# Minibinder variants against a RelE/ParE family toxin

The target was a bacterial type II toxin-antitoxin system toxin of the RelE/ParE family.

Target sequence: MDFEIEKKELIELYTTGKSKRLPPGIAYKFVDRIERIKASKTIDDLRNPPSMNFEKMQGHDNTFSIRLNQQYRLIFIVEFADKEMKTGKVYVKEIWDHGKKY

Starting minibinder sequence: NEEEKERLVVEARFYAIAFHRKGFIKAQQHFKIFSLVEALEEKNASLETLRKARDKIVSGYNKGRKISDEEAKELINFLRELLAQQ

Folding the sequences together gives this model.
Amino acid sequence: MDFEIEKKELIELYTTGKSKRLPPGIAYKFVDRIERIKASKTIDDLRNPPSMNFEKMQGHDNTFSIRLNQQYRLIFIVEFADKEMKTGKVYVKEIWDHGKKY
Amino acid sequence: NEEEKERLVVEARFYAIAFHRKGFIKAQQHFKIFSLVEALEEKNASLETLRKARDKIVSGYNKGRKISDEEAKELINFLRELLAQQ
């Protein structure tokens, strides 16, 4: 599926594999997840493997997440092109730190 | 040594990505390799097991060329066998 990465720091992370703020282990998982989005034909392709824990986020239109590890999730929006809501353009929004408390 | 395990896993991930970005393996081969490294980590594989996984991936990458589907299958099956021993 076509995709766009909105944040400059995530664009740099995807292109270089490096991040000032994220551990290298998460950085490479992010890159892998973007490659899976790029290779997908439909949104349903992201359900595999089940360990990615693909989820639709409640309370947000066309917003989804996939797991990077126990702590981090990748958040993206899909602009669907079809009535069946299967294919469209992915907008990569952020990496969400679920396990981190401020 | 948990720090050394982390280093080996991070290296394995790096080389799995680099392998694909150089055009040495196909996207689906990369996904299988990357997922097997994740599974070994989640199973708390031994230091020796993680070193074997990292070394096999690095050895494939160091061929410096696109590998055949048969070579990729051999690498993937090697990682599957490591996981099965966990």
């Amino acid at each position: 599926m076509d995709f766009e990465i909105e944040k400059k720091e995530l664009i740099e992370l995807y292109t270089t594999g490096k991040s000032k703020r994220l551990p290298p282990g998460i950085a490479y998982k992010f890159v892998d997840r973007i490659e899976r989005i790029k290779a997908s034909k439909t949104i349903d392709d992201l359900r595999n493997p089940p360990s990615m824990n693909f989820e639709k986020m409640q309370g947000h239109d066309n917003t989804f997440s996939i797991r990077l590890n126990q702590q981090y999730r990748l958040i993206f929006i899909v602009e669907f092109a079809d009535k069946e809501m299967k294919t469209g353009k992915v907008y990569v929004k952020e990496i969400w730190d679920h396990g981190k408390k401020y | 040594n948990e720090e050394e395990k982390e280093r080996l896993v991070v290296e394995a991930r790096f080389y799995a990505i680099a392998f694909h970005r150089k055009g040495f393996i196909k996207a689906q081969q990369h996904f299988k390799i990357f997922s097997l490294v994740e599974a070994l980590e989640e199973k708390n594989a031994s230091l020796e097991t993680l070193r074997k996984a990292r070394d096999k991936i690095v050895s494939g990458y160091n061929k410096g060329r696109k590998i055949s589907d048969e070579e990729a299958k051999e690498l993937i099956n090697f990682l599957r066998e490591l996981l099965a021993q966990q």

All structures and binding effects described here were computed rather than measured.

## Candidate 1: F34Y and E38L

With binder changes F34Y and E38L, predicted affinity was seemingly far lower than that of the parent, the best design so far (here the starting sequence). In the parent's second helix, F34 lay against target Y28, K29 and D32, and E38 formed salt bridges with target K29 and R33. The variant could not be placed reliably. Leucine cannot pair charges, and tyrosine adds a hydroxyl that needs room and a partner, so either change may have been responsible. Neither was kept.

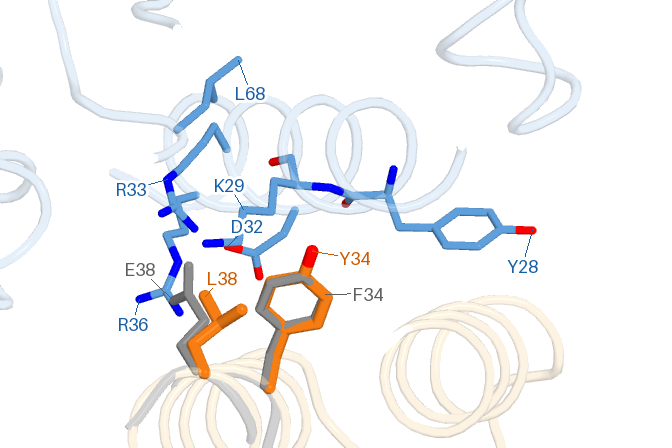
F34Y and E38L overlaid on the parent's pose near target Y28, K29, D32 and R33, with old side chains gray, new ones orange and target residues blue. The close-ups each come from a single predicted structure, whose polar contacts are dashed; the description keeps to bonds found in a majority of the models.

## Candidate 2: H20L

H20L gave a better predicted binder. In the first helix, H20 had only grazed target E35, whereas leucine rested against it. A glutamate offers methylene groups as well as a charge, and fuller contact with this side chain may explain the gain. This candidate became the parent.

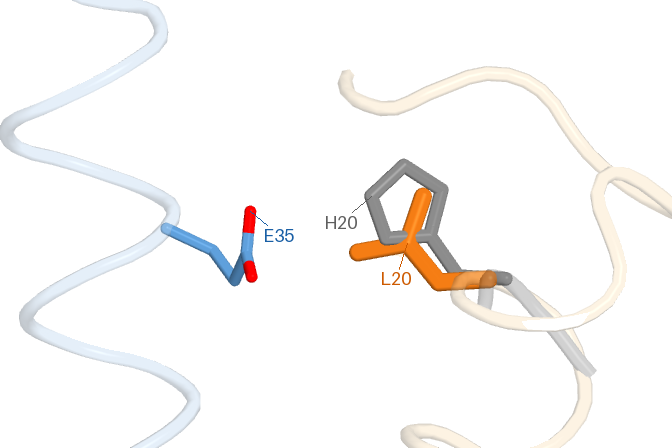
H20L beside target E35.

## Candidate 3: F31W and E41Q

Next to the parent, the F31W/E41Q variant was predicted to bind far worse. Both changes lay in the second helix, where F31 had covered target E35, R36 and A39 and hydrogen-bonded to R36 through its backbone. E41 had made only glancing contact with target K29. No dependable binding mode emerged. The larger indole may have fitted poorly, but a negative charge near K29 was also removed, and the effects could not be separated. Both changes were discarded.

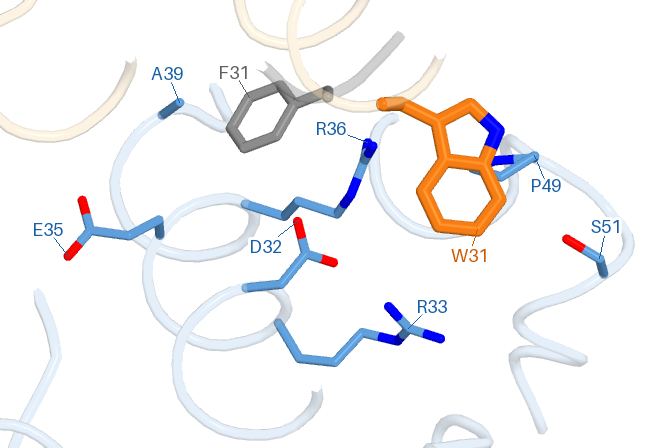
F31W with nearby target residues, including E35, R36 and A39.

## Candidate 4: I17L

I17L left predicted affinity essentially maintained. Leucine preserved the first-helix isoleucine's contacts with target Y28 and V31 and also reached D32. Elsewhere, binder R21 lost its hydrogen bond to the target T15 backbone, and binder F34 lost contact with Y28. These gains and losses may have cancelled, and the parent was retained.

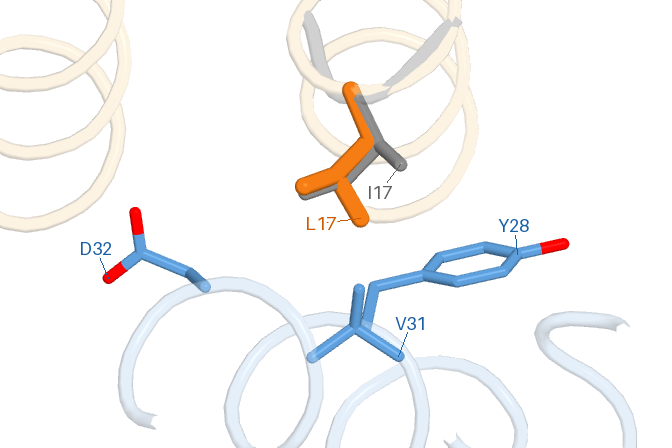
I17L beside target Y28, V31 and D32.

## Candidate 5: R21W

With R21W installed, the design was expected to be a far inferior binder. From the first helix, R21 had touched target Y14, hydrogen-bonded to the backbone of Y14 and T15, and formed a salt bridge with E35. Tryptophan contacted target Y14, T16 and V31 and hydrogen-bonded to E35. This new surface apparently could not replace the charge pair and backbone bonds, so R21 stayed.

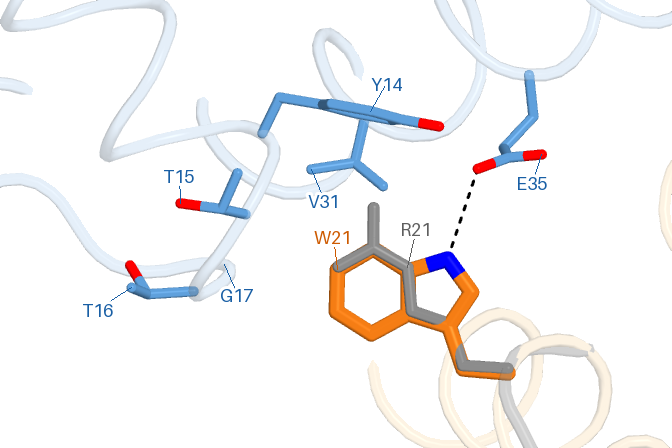
R21W among target Y14, T15, T16, V31 and E35.

## Candidate 6: F34Y and E42D

For F34Y with E42D, the computed call was much weaker binding than the parent's. The model gave no trustworthy placement, leaving the fate of F34's contacts and of the salt bridge from binder E42 to target R67 unknown. Aspartate keeps the charge but has a shorter reach. F34Y was shared with candidate 1, which cast suspicion on the added hydroxyl, although it was never tested alone. Neither change was adopted.

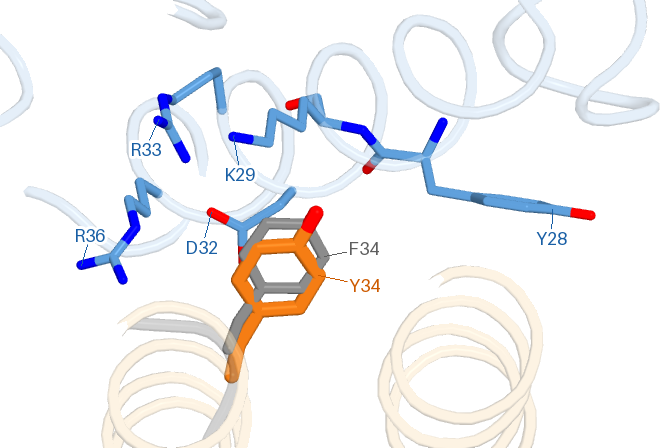
F34Y near target Y28, K29, D32, R33 and R36.

## Candidate 7: A16S and I17L

The A16S/I17L variant appeared to have higher predicted affinity than the parent. Position 16, in the first helix, made no consistent target contact as alanine or serine. L17 again added target D32 to its contacts with Y28 and V31, while binder F34 drew away from Y28. Because I17L alone had been neutral, the gain seemed to require S16, by itself or with L17, though the contacts did not show why. Both changes were carried forward.

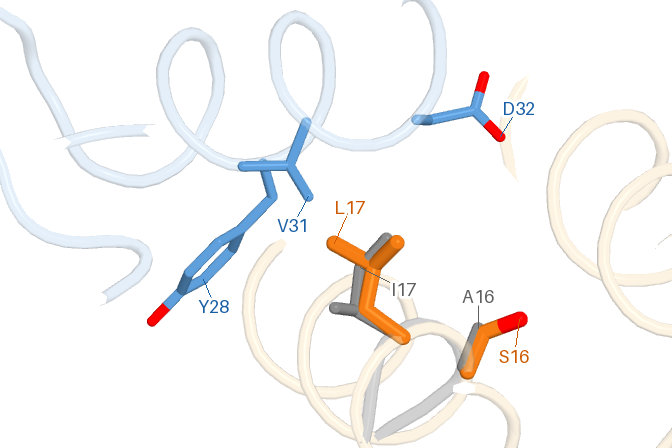
I17L and A16S with target Y28, V31 and D32.

## Candidate 8: F14A

F14A brought no appreciable change in predicted binding. The binder's first-helix F14 had leaned on target Y28, and alanine still touched it. The phenyl ring therefore seemed dispensable, perhaps because binder V10, R13 and L17 also surrounded that tyrosine. The parent kept F14.

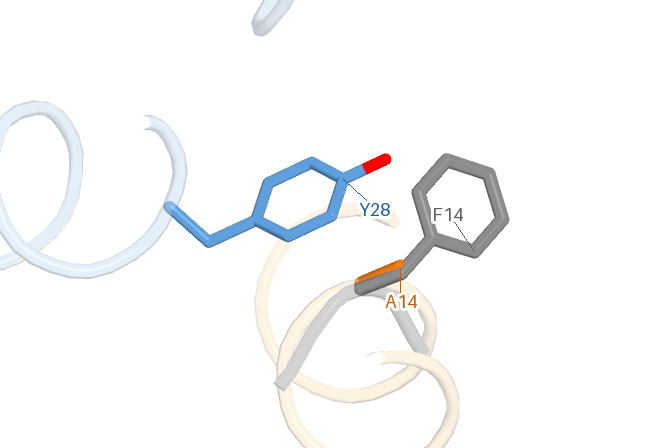
F14A beside target Y28.

## Candidate 9: R21M

Relative to the parent, R21M was modelled as binding much worse. Methionine lay along target E35 but lost arginine's salt bridge to it and the hydrogen bond to the target Y14 backbone. A long, flexible side chain was evidently insufficient without the charged, hydrogen-donating guanidinium group. The change was rejected.

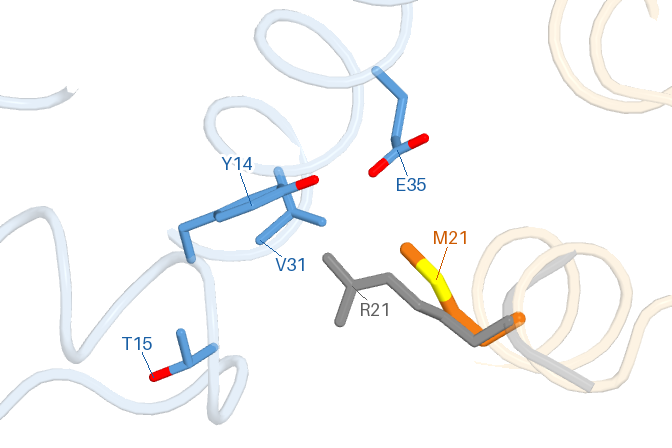
R21M near target Y14, T15, V31 and E35.

## Candidate 10: F31Q

With F31Q, predicted affinity worsened sharply. Binder F31 had provided a nonpolar face for target A39 and the aliphatic portions of E35 and R36. The variant's position on the target was too uncertain to assign contacts, but a polar amide would plausibly suit this surface poorly. F31 was retained.

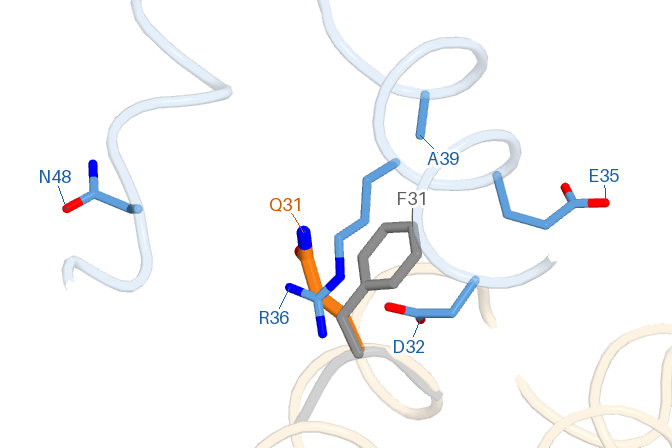
F31Q overlaid on the parent's pose near target E35, R36 and A39.

## Candidate 11: F34E

Installing F34E was predicted to yield a greatly inferior binder. Phenylalanine had rested on target K29 and D32. Glutamate instead formed a salt bridge with K29 and both touched and hydrogen-bonded to target Y28. Binder R21 gained contact with target Y14, but binder V10, R13 and L17 lost contacts with Y28, K29 and D32, respectively. The new polar bonds apparently did not compensate for the lost nonpolar ring, and a carboxylate near D32 may have added repulsion. The change was dropped.

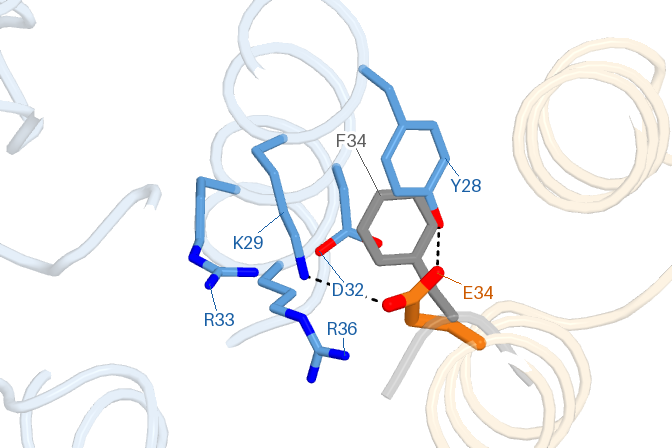
F34E among target Y28, K29, D32, R33 and R36.

## Candidate 12: F34H

For F34H, the prediction was binding greatly weakened relative to the parent. Histidine met the same target residues as phenylalanine, K29 and D32, so the contacts did not explain the loss. Together with F34E, the result suggested that this position preferred a nonpolar side chain, and that a smaller, polar ring would not do. The parent was unchanged.

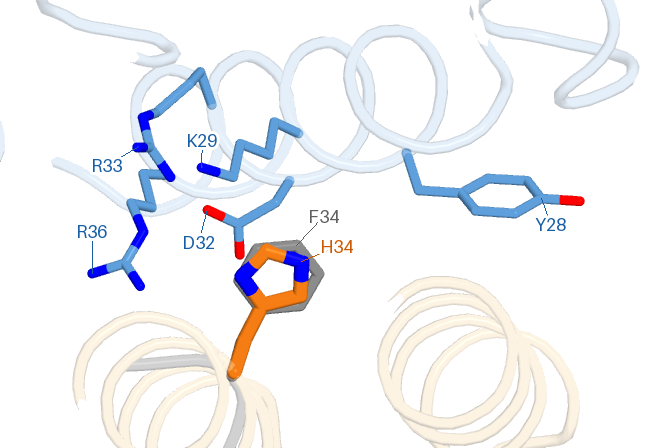
F34H among target Y28, K29, D32, R33 and R36.

## Candidate 13: R13M

The computed affinity of the R13M variant was higher than the parent's. In the first helix, R13 had contacted target Y28 and K29, bringing its positive charge close to the lysine's. Methionine kept both contacts and added target G25, and binder F34 regained contact with Y28. Relief of repulsion and a closer nonpolar fit probably contributed. This candidate became the parent.

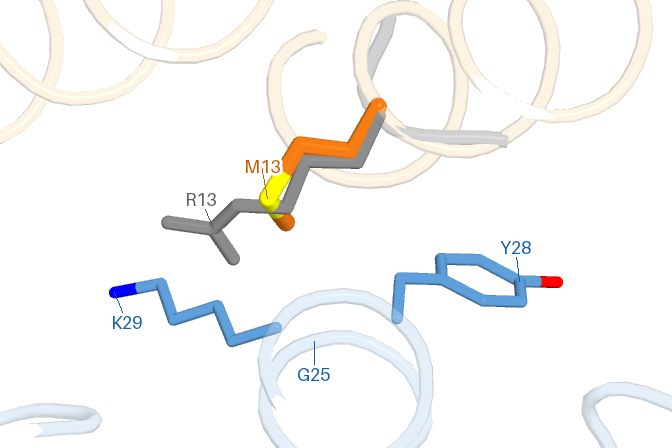
R13M beside target G25, Y28 and K29.

## Candidate 14: L20Q

L20Q made little difference to predicted binding. Glutamine kept leucine's contact with target E35 and added a hydrogen bond to it, whose benefit may have been offset by the cost of shedding water. Since both residues engaged E35 more fully than the original histidine, contact seemed to matter more here than polarity. L20 was kept.

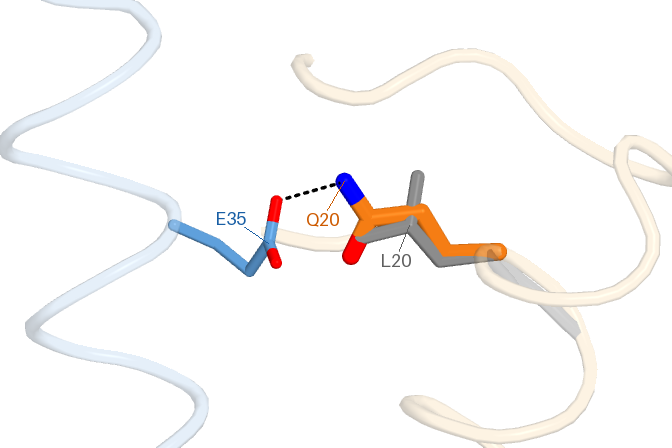
L20Q beside target E35.

## Candidate 15: R21V

Compared with the parent, R21V was expected to bind far worse. The short valine made no lasting target contact, forfeiting the hydrogen bond to the target Y14 backbone and the salt bridge with E35. The binder also shifted: its V10 left target Y28, its M13 left G25 and Y28, and its F14 met K29. This suggested that arginine helped hold the first helix in place. The change was discarded.

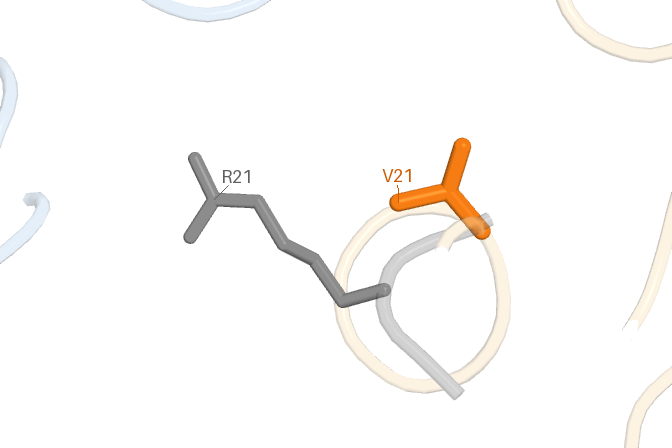
R21V with the old binder overlaid on the new pose, where no target residue is close enough to be drawn.

## Candidate 16: L17I

On reversion by L17I, predicted affinity was roughly maintained. Isoleucine contacted target Y28 and V31 but no longer D32. Binder V10 gained contact with target P24, while binder M13 lost G25. As in candidate 4, the two isomers seemed interchangeable on this hydrophobic patch. The parent retained L17.

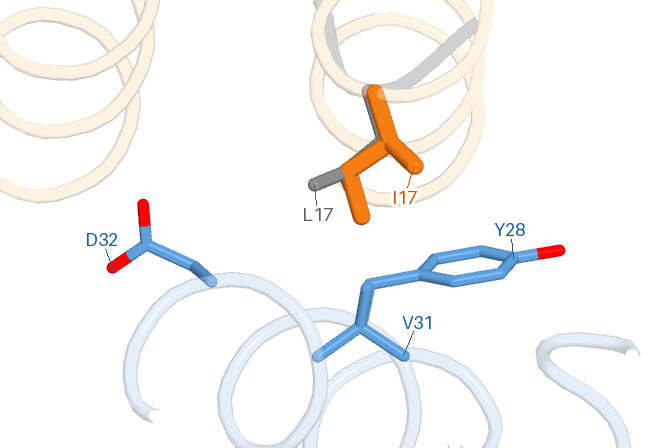
L17I beside target Y28, V31 and D32.

## Candidate 17: F31I

With F31I in place, the design was predicted to be an approximately equivalent binder. Isoleucine stayed against target R36 but lost the contacts with E35 and A39 and the backbone hydrogen bond. Binder E38 gained a salt bridge with R36, possibly compensating. Set against F31Q, this suggested that nonpolar character mattered more than aromaticity. The change was not carried forward.

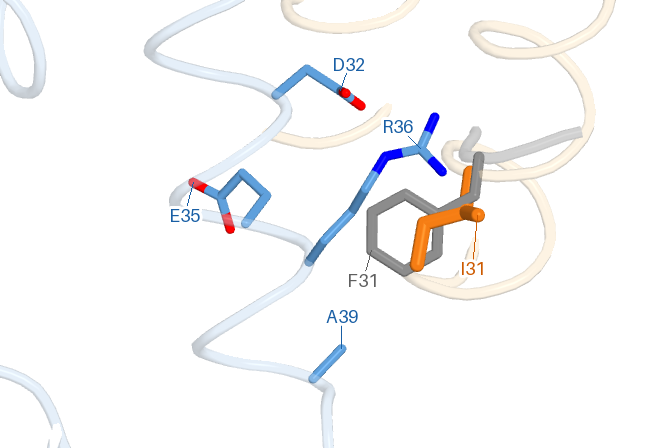
F31I near target D32, E35, R36 and A39.

## Final design and target preferences

The best design overall was candidate 13, carrying R13M, A16S, I17L and H20L. It was predicted to bind far better than the starting design, with a confidently modelled interface.

Final sequence: NEEEKERLVVEAMFYSLAFLRKGFIKAQQHFKIFSLVEALEEKNASLETLRKARDKIVSGYNKGRKISDEEAKELINFLRELLAQQ

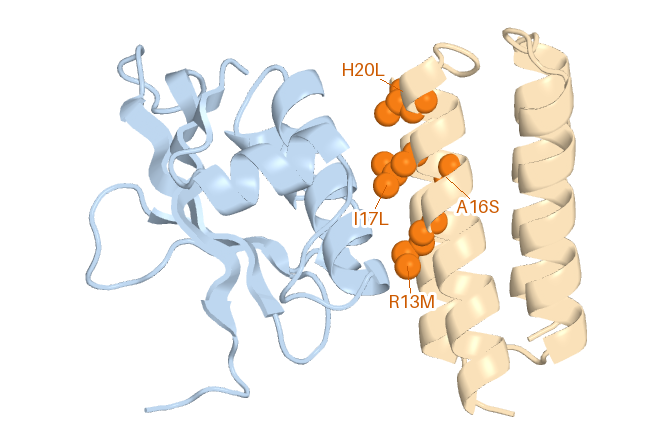
The final complex, with the target pale blue, the binder pale orange and side chains that differ from the start shown as orange spheres.

The predictions favored a binder that covered the target helix from G25 to A39 with nonpolar side chains and placed polar contacts around them. Binder positions 21, 31 and 34 were the most sensitive. Position 21 called for arginine, linking target E35 to the Y14 backbone. Position 34 called for phenylalanine over target Y28, K29 and D32, and position 31 accepted phenylalanine or isoleucine against target R36.

Elsewhere on the binder, methionine was preferred to arginine at 13, leucine or isoleucine suited 17, and leucine or glutamine suited 20. The ring at 14 was dispensable, and serine at 16 accompanied a gain without a clear structural reason. In the final model, binder H30 and S35 hydrogen-bonded to target D32 and R36, while binder E38, E41 and E42 paired with the basic target residues K29, R33 and R67, although none was tested individually.

The predictions argued against uncharged replacements for binder R21, polar side chains at 31 or 34, and a positive charge beside target K29. Tryptophan at 31 and tyrosine at 34 also warranted caution, though both were tested only alongside other changes.